Client: How does a binder hold a site that mixes acidic and basic side chains with exposed strand backbone and patches of nonpolar surface? The target is a HicB family antitoxin from Lactobacillus, and the binder is an 83-residue minibinder.

Target sequence: MKEDKIVVFPIIITKDDEEKIPYLVYVPDLDSYTQGRTFIEAILMGEDLIASQSLVRELPPSNTKMPKAKENETVTLVTVNISRYKRIWDDQVVKKTLTIPKRLNDLGVEQGIDFSALLTEALERKLYGD

Starting binder: MLLVRLHYARSRRGRRKVIAVRNLNRGRALRNPSLRVTRAEADDDDRVHFYFAGSDEPIVYTFDEIDDQILRNGPGHFAIPLR

The two are predicted to dock like this:
């Protein structure tokens, strides 16, 4: 089984009270910014920026060298599991063999139910919704 | 209402670029072309054009309007009202 690919990059978080979304996040290795409503959300948005960029371009090598923080800056390292991100947002379909009561199968077939779509809806609700 | 997740990056000057858009709608809504966002693009005026599979006309929001949604709902969920 292949191990997951994990990358690491420093991020720089600055609070700007003039902004509607006050925490600015900079990823120097990507020369890109994002933002968060709180400090914790800013860290998560740094992860999101790195992960989403991996979908559209090749990332530079991991960088563990933390830049020196200036006044009003917080510098931290962010680890991103690229392989997990791709799994969570992967639109690939797989086959699953399942057993259900015959009564439900027969009625569902009669009504033209798309069993795959129904199962997908239920899983999404359980995994991502309330 | 359509739920999308907009992935974007900012530049140093504050202009924004769309990286990706993903539909978050569940079930039958995902399969309806009129309810599926296929593409999002930022323009030079800091607006995002959302394109739908069943339509040639985009729905357009400013990034300020998108930020209002993020402020209320958090990142990763942006609701587009049906029109």
């Amino acid at each position: 089984m292949k191990e997951d690919k994990i990358v690491v990059f420093p991020i720089i978080i600055t609070k700007d009270d003039e902004e509607k979304i006050p925490y600015l996040v900079y990823v120097p290795d990507l020369d890109s910014y994002t933002q968060g409503r709180t400090f914790i959300e800013a860290i998560l948005m740094g992860e999101d920026l790195i992960a989403s960029q991996s979908l559209v371009r090749e990332l530079p090598p991991s960088n563990t060298k933390m830049p020196k923080a200036k006044e009003n800056e917080t510098v931290t390292l962010v680890t991103v599991n690229i392989s997990r991100y791709k799994r969570i947002w992967d639109d690939q379909v797989v086959k699953k063999t399942l057993t259900i009561p015959k009564r439900l199968n027969d009625l569902g077939v009669e009504q033209g139910i798309d069993f795959s779509a129904l199962l997908t809806e239920a899983l999404e609700r359980k995994l991502y919704g309330d | 209402m359509l739920l999308v997740r907009l992935h974007y990056a900012r530049s140093r000057r504050g202009r924004r670029k769309v990286i990706a858009v993903r539909n978050l709608n569940r079930g039958r809504a995902l399969r309806n072309p009129s309810l599926r966002v296929t593409r999002a693009e930022a323009d030079d005026d800091d607006r995002v054009h959302f394109y739908f599979a069943g339509s040639d006309e985009p729905i357009v929001y400013t990034f300020d309007e998108i930020d209002d949604q993020i402020l209320r709902n958090g990142p990763g969920h942006f609701a587009i009202p049906l029109r």

Consultant: It has to match charges and satisfy polar groups while covering those patches. Every structure and outcome here is a computed prediction, untested by experiment.

At the start, the binder's first strand offers R5 and H7 to target D48, and Y8 to target Q35. Binder R10 pairs its backbone with target Y33. On the binder's helix, D64 and D68 form salt bridges with target K20, and just beyond it P75 rests on target E41 and M45.

Client: What does R to Y at position 26 of the binder do?

Consultant: The predicted effect is neutral. The loop arginine only grazes the target around E121, E124 and Y128, whereas tyrosine packs against E121 and E124. That closer contact brings no evident advantage, so the starting design remains the incumbent, the best so far and the base for the next step.

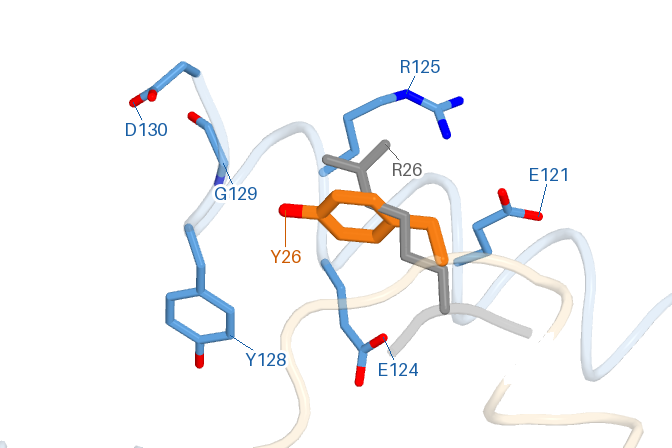
R to Y at position 26 near target E121, E124 and Y128, with the old side chain gray, the new one orange and target residues blue. Each close-up shows one of several predicted models, with close polar atoms joined by dashes; a bond that most other predictions lack is treated as absent in the text.

Client: And A to K at position 9?

Consultant: Its predicted effect is positive, and K9 joins the incumbent. Alanine on the first strand scarcely reaches target S32, Y33, L49 and Q53. Lysine lies against S32, so its reach may help, as may its charged tip.

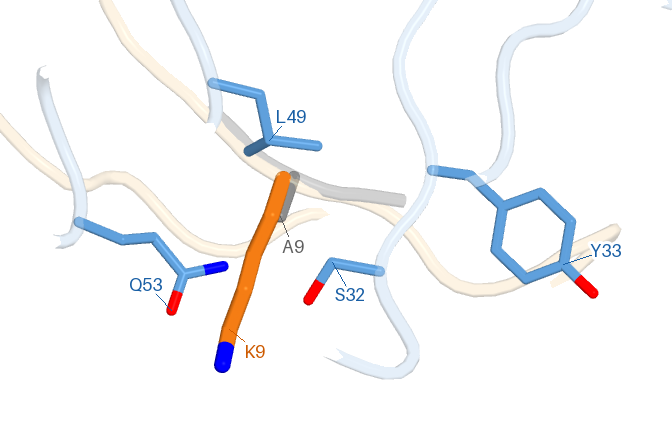
A to K at position 9, with target S32, Y33, L49 and Q53.

Client: What about R to F at position 5, R to K at position 10 and D to P at position 64?

Consultant: The predicted effect is strongly negative, and the binder cannot be placed reliably. Binder R5 and D64 lose the charges that pair with target D48 and K20, and proline may disturb the helix. Binder R10, which contacts target Y33 and Q35, also changes, so the blame cannot be divided.

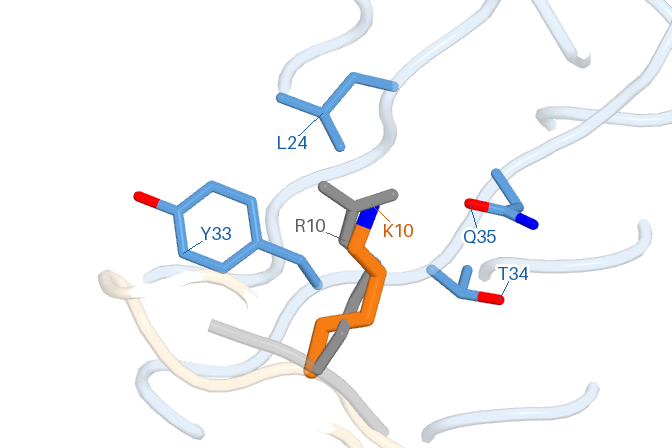
R to K at position 10, overlaid on the earlier pose, with target L24, Y33 and Q35.

Client: How does R to K at position 28 fare?

Consultant: It comes out neutral and is not kept. The loop arginine brushes target E121, and lysine finds no lasting partner. Binder A20 also leaves target W89, at no apparent cost.

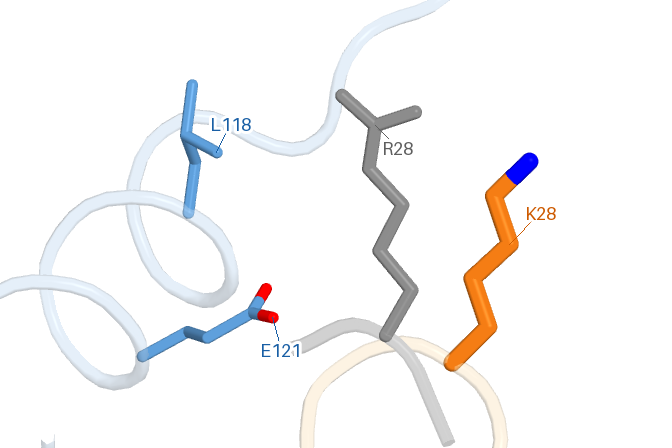
R to K at position 28, with target L118 and E121.

Client: Take H to M at position 7, R to M at position 12, D to E at position 68 and G to W at position 74.

Consultant: A large negative effect is predicted, with no dependable pose. Methionine cannot reproduce the hydrogen bond from binder H7 to target D48, and tryptophan may crowd the loop near target R37 and E41. Binder R12 and D68, partners of target Y33 and K20, change too, leaving the cause open.

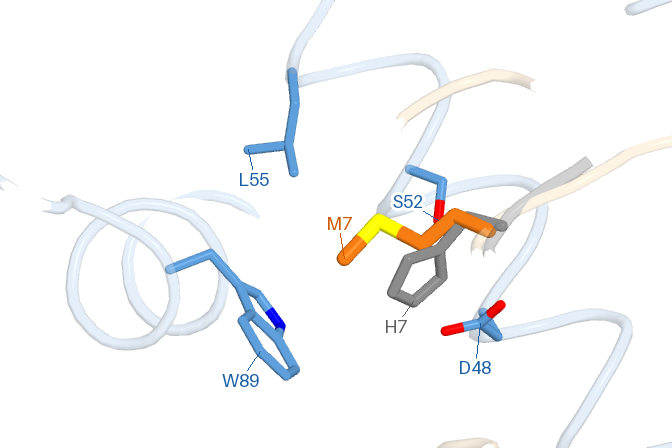
H to M at position 7, with target D48, S52 and W89.

Client: What of Y to F at position 8, R to P at position 10 and I to T at position 19?

Consultant: The net predicted effect is neutral, so the incumbent stays. In a shifted pose, binder F8 bonds to target Q35 through backbone, and P10 exchanges target Y33 and Q35 for L24. On the binder's second strand, T19 trades packing against target S52, Q53 and V56 for a hydrogen bond to the Y33 backbone. Gains and losses seem to cancel.

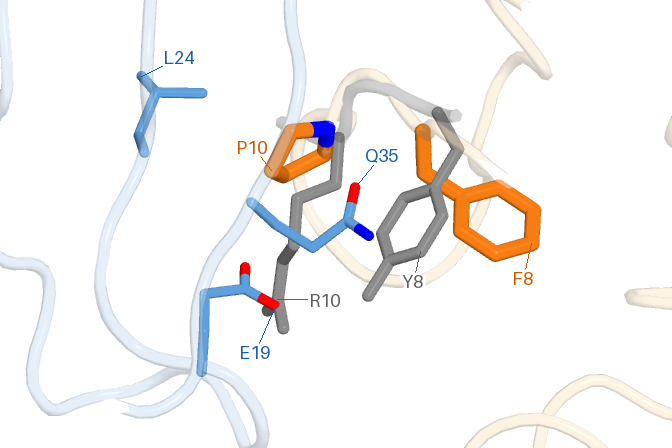
R to P at position 10 and Y to F at position 8, with the old binder overlaid on the new pose, near target E19, L24 and Q35.

Client: And K to M at position 9?

Consultant: The predicted effect is negative, so K9 stays. Both side chains pack against target S32, and the contacts do not explain the difference. Lysine's charged end may suit these polar surroundings better.

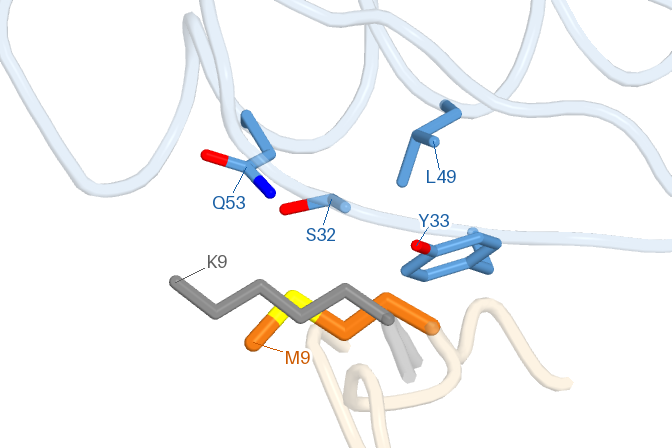
K to M at position 9, with target S32, Y33, L49 and Q53.

Client: What follows from R to E at position 16, R to A at position 28 and D to N at position 68?

Consultant: Essentially no change is predicted, and none is kept. The two loop arginines have only faint contacts to lose. Binder N68 replaces the salt bridge to target K20 with a hydrogen bond, which may be an adequate substitute, although the pose also moves.

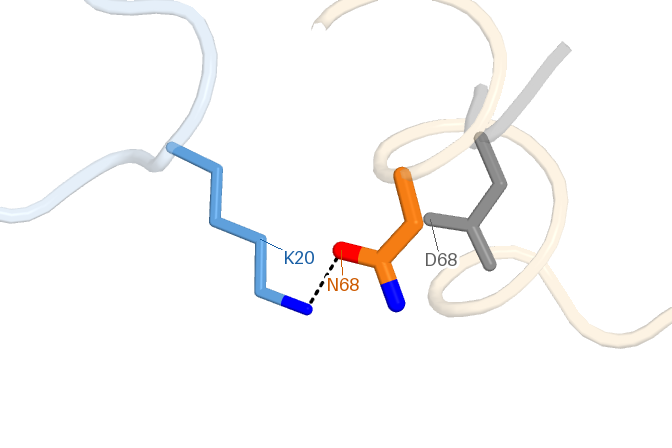
D to N at position 68, with target K20.

Client: How about R to K at position 10, A to I at position 20 and P to L at position 75?

Consultant: Together they have a positive predicted effect, and all enter the incumbent. Binder K10 gives up backbone pairing with target Y33 and forms a salt bridge with E19. Binder I20 meets target Q53, where alanine meets W89. Binder L75 retains proline's packing against target E41 and adds a backbone hydrogen bond to it, plausibly because leucine has the amide hydrogen that proline lacks. The pose shifts, and binder H7 gains a bond to target T34. No single substitution can claim the gain.

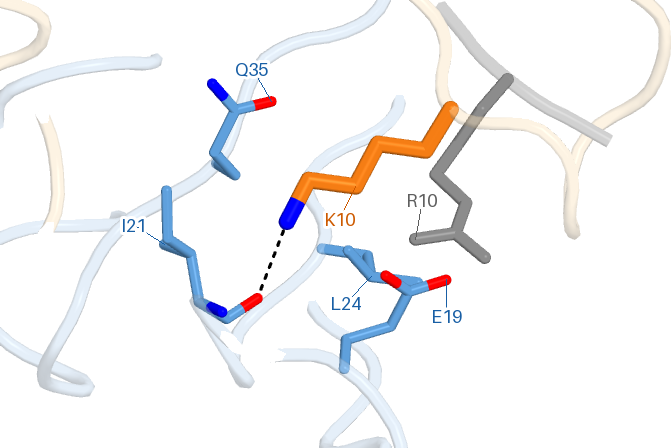
R to K at position 10, with the old binder overlaid on the new pose, near target E19, L24 and Q35.

Client: Consider L to Y at position 6, I to L at position 19, L to E at position 24 and L to F at position 75.

Consultant: The predicted effect is sharply negative. Binder Y6 and L19 gain packing against target Q35 and Q53, while E24 and F75 preserve contact with target W89 and E41. However, binder H7 loses target T34 and M45. That loss, or placing a charge against the tryptophan, may outweigh the new packing.

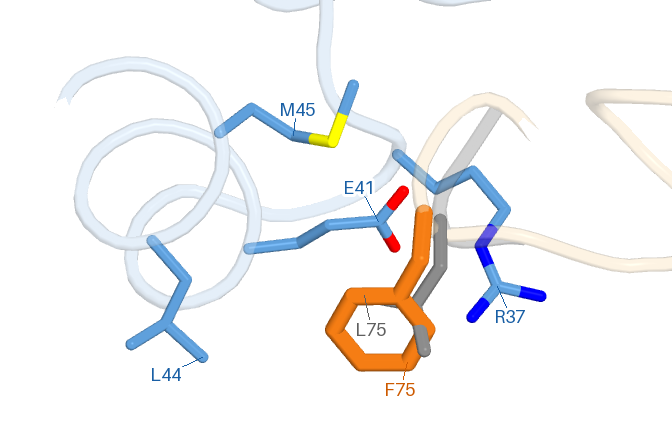
L to F at position 75, with target R37, E41, L44 and M45.

Client: What about H to N at position 7, R to Y at position 26, D to S at position 64 and D to L at position 68?

Consultant: This step is strongly negative in the predictions, with no trustworthy pose. Asparagine may be too short to link target T34 and D48 as histidine does, and leucine cannot form a salt bridge with target K20. Binder R26, now against target E124 and Y128, and the lightly engaged D64 could also contribute.

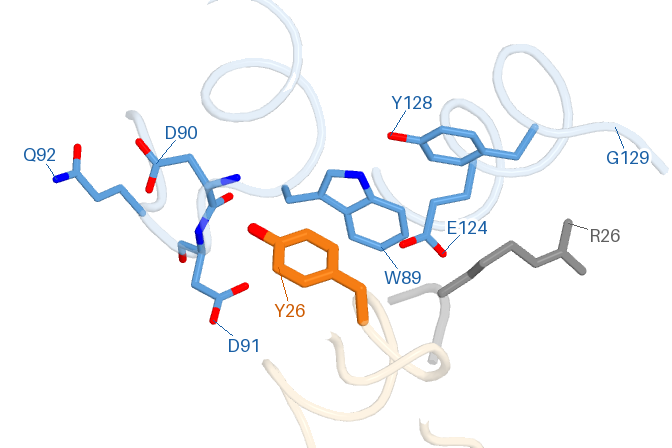
R to Y at position 26, overlaid on the earlier pose, with target W89, E124 and Y128.

Client: And K to P at position 9, I to P at position 20, R to I at position 22 and R to Y at position 26?

Consultant: The predicted effect is very negative, and the binder's placement is uncertain. Prolines could distort both strands where they meet target Y33 and Q53. Replacing binder R22 also removes a side chain that pairs with target D48 and lies against Y85 and W89. None of these causes is isolated.

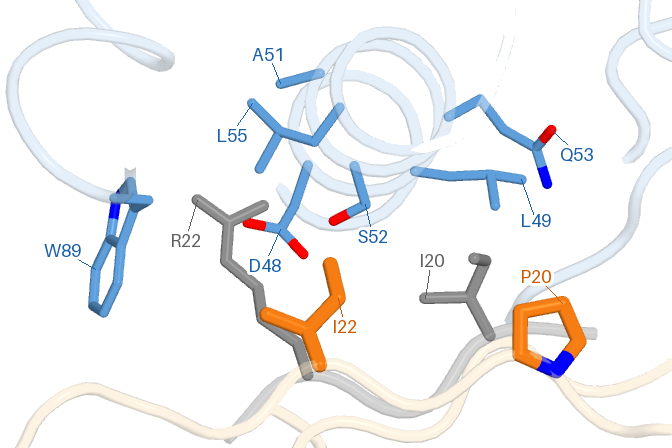
R to I at position 22 and I to P at position 20, overlaid on the earlier pose, with target D48, Q53 and W89.

Client: What does H to Q at position 7 do?

Consultant: It has a large negative predicted effect by itself. Histidine hydrogen-bonds to target T34 and D48 while nestling against M45 and L49. Glutamine bonds instead to target S52, Q53 and the L49 backbone, and binder K10 loses its salt bridge to target E19. The ring's shape and bonding geometry appear to matter more than polarity alone.

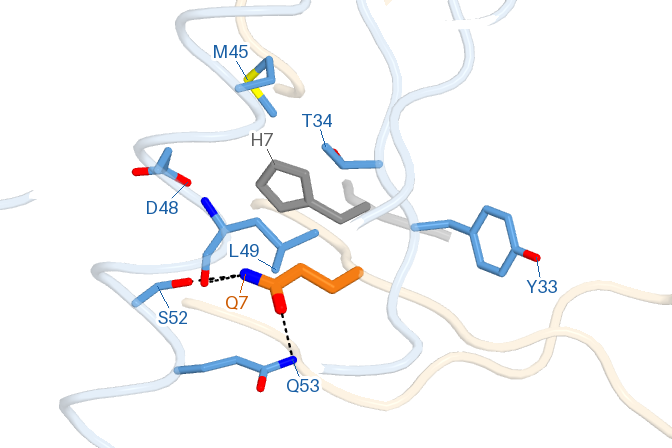
H to Q at position 7, with target T34, D48, L49, S52 and Q53.

Client: How do K to R at position 9, D to S at position 64 and D to K at position 67 fare?

Consultant: Their predicted effect is heavily negative, and no reliable pose emerges. Binder K9 rests on target Y33, while both aspartates only skim target K20, so direct contacts explain little. Making the helix more positive near that lysine may cause repulsion, or arginine may fit poorly.

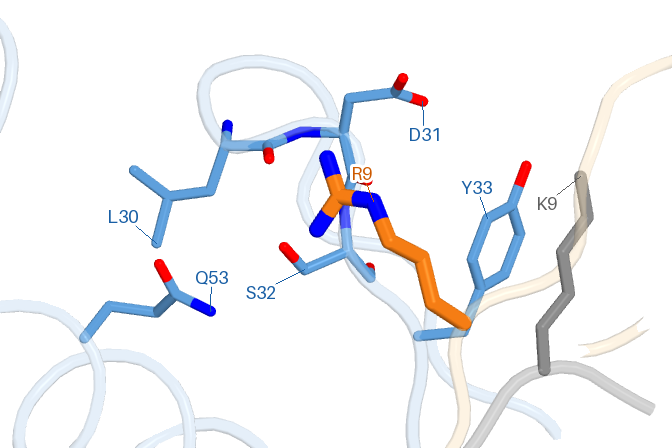
K to R at position 9, overlaid on the earlier pose, with target S32, Y33 and Q53.

Client: Take K to E at position 10, I to T at position 19, L to R at position 75 and A to P at position 79.

Consultant: A strongly negative effect is predicted. Binder E10 puts a like charge beside target E19 in place of a salt bridge, a plausible penalty. Binder T19 bonds to the target Y33 backbone, R75 keeps the contacts with target E41, and P79 has no steady partner, though any could share the blame.

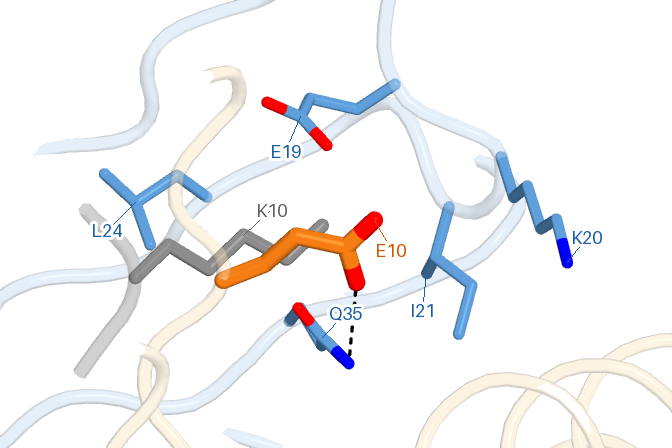
K to E at position 10, with target E19, K20 and Q35.

Client: And L to S at position 75?

Consultant: The predicted effect is large and negative. Serine keeps the backbone hydrogen bond to target E41 but loses the packing, suggesting that leucine's nonpolar bulk matters. The change also spreads, as binder H7, K9 and K10 lose contacts with target M45, Y33 and E19, respectively.

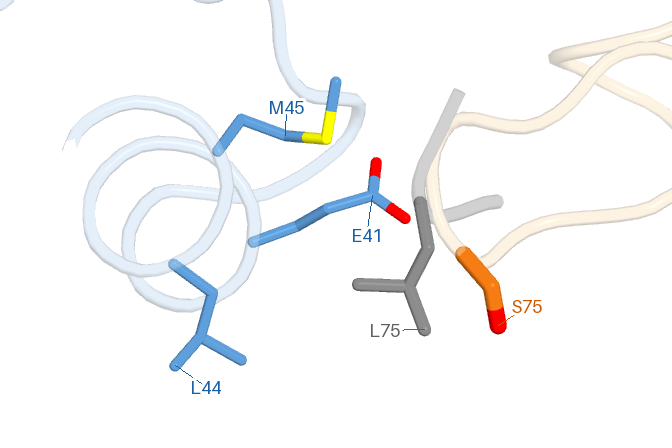
L to S at position 75, with target E41, L44 and M45.

Client: What of K to A at position 10, I to G at position 20, L to E at position 71 and L to P at position 75?

Consultant: The predictions show a severely negative effect and no settled pose. These substitutions replace the side chains that meet target E19, Q53, R37 and E41, respectively, probably weakening several parts of the interface at once.

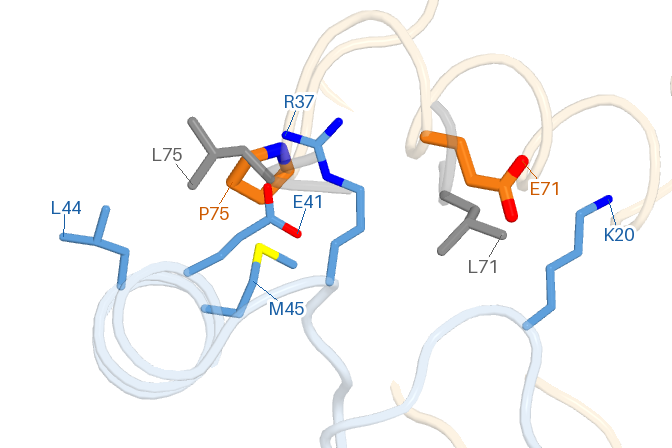
L to P at position 75 and L to E at position 71, with target K20, R37 and E41.

Client: How about H to L at position 7, I to N at position 20, R to F at position 22 and L to D at position 71?

Consultant: Again the predicted effect is strongly negative, without a credible pose, and the incumbent stands. Binder L7 and F22 cannot supply the old polar bonds to target D48, while N20 and D71 replace nonpolar packing against target Q53 and R37. Either kind of mismatch could be responsible.

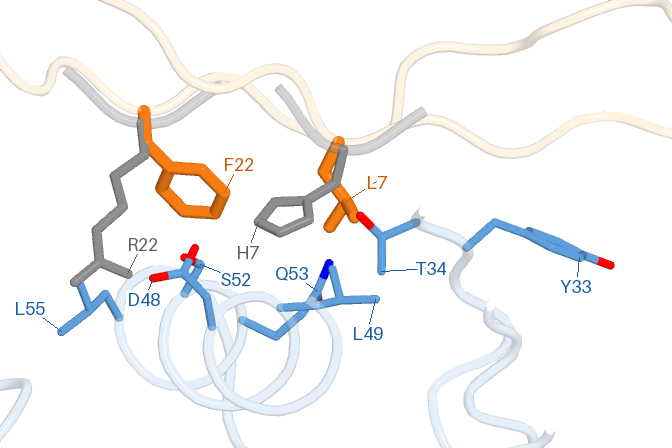
H to L at position 7 and R to F at position 22, overlaid on the earlier pose, with target T34, D48 and S52.

Client: And Y to I at position 8, N to P at position 25, R to H at position 36 and R to A at position 72?

Consultant: The predicted effect is positive, and all are kept. Where binder Y8 packs against target Q35, I8 makes a backbone hydrogen bond, and binder L6 gains one too, perhaps because isoleucine favors strand geometry. Binder P25 grazes target E124, H36 loses a salt bridge to target D91, and position 72 stays marginal. Binder R16 takes over the salt bridge to target E19 from binder K10. The credit belongs to the set.

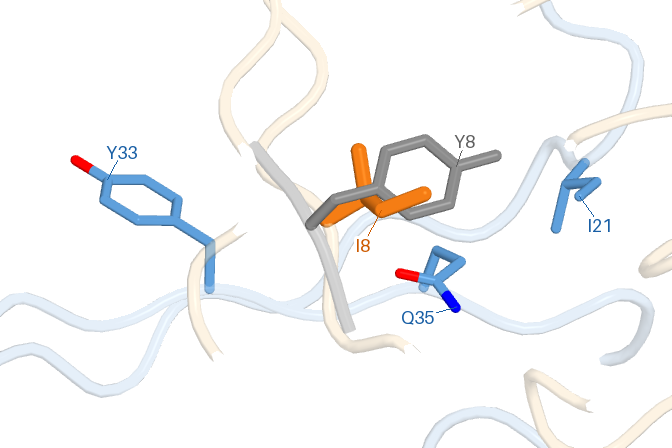
Y to I at position 8, with target I21, Y33 and Q35.

Client: Which design is best overall?

Consultant: This incumbent, whose predicted interface is confident and far better than the starting one. It carries the substituted residues I8, K9, K10, I20, P25, H36, A72 and L75.

Final binder: MLLVRLHIKKSRRGRRKVIIVRNLPRGRALRNPSLHVTRAEADDDDRVHFYFAGSDEPIVYTFDEIDDQILANGLGHFAIPLR

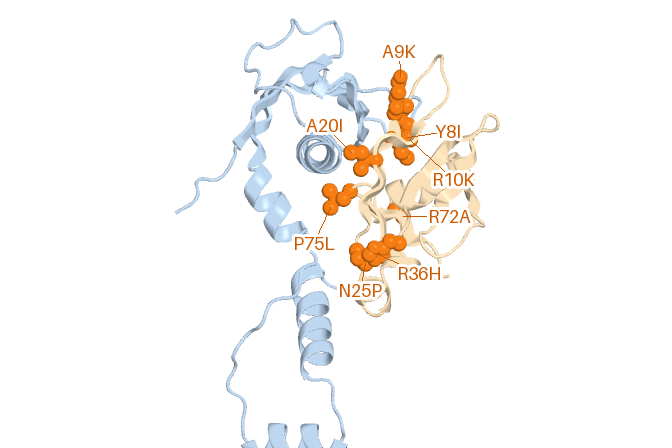
The final complex, with the target pale blue, the binder pale orange and side chains that differ from the start as orange spheres.

Client: So what does this target want from a binder?

Consultant: Single substitutions give the clearest lessons. The predictions favor histidine at binder position 7, linking target T34 and D48; leucine at 75, packing against target E41; and lysine at 9, beside target S32 and Y33.

With less direct support, they favor backbone bonds from binder positions 6 and 8 to target Q35, and arginines at 5 and 22 for target D48. Basic residues at binder positions 10, 12 and 16 suit target E18 and E19, acidic ones at 64 and 68 suit target K20, and nonpolar ones at 20, 70 and 71 provide packing.

They disfavor glutamine at 7, methionine at 9 and serine at 75. The combined steps also caution against prolines within the binder's strands, negative charge facing target E19 and positive charge facing target K20.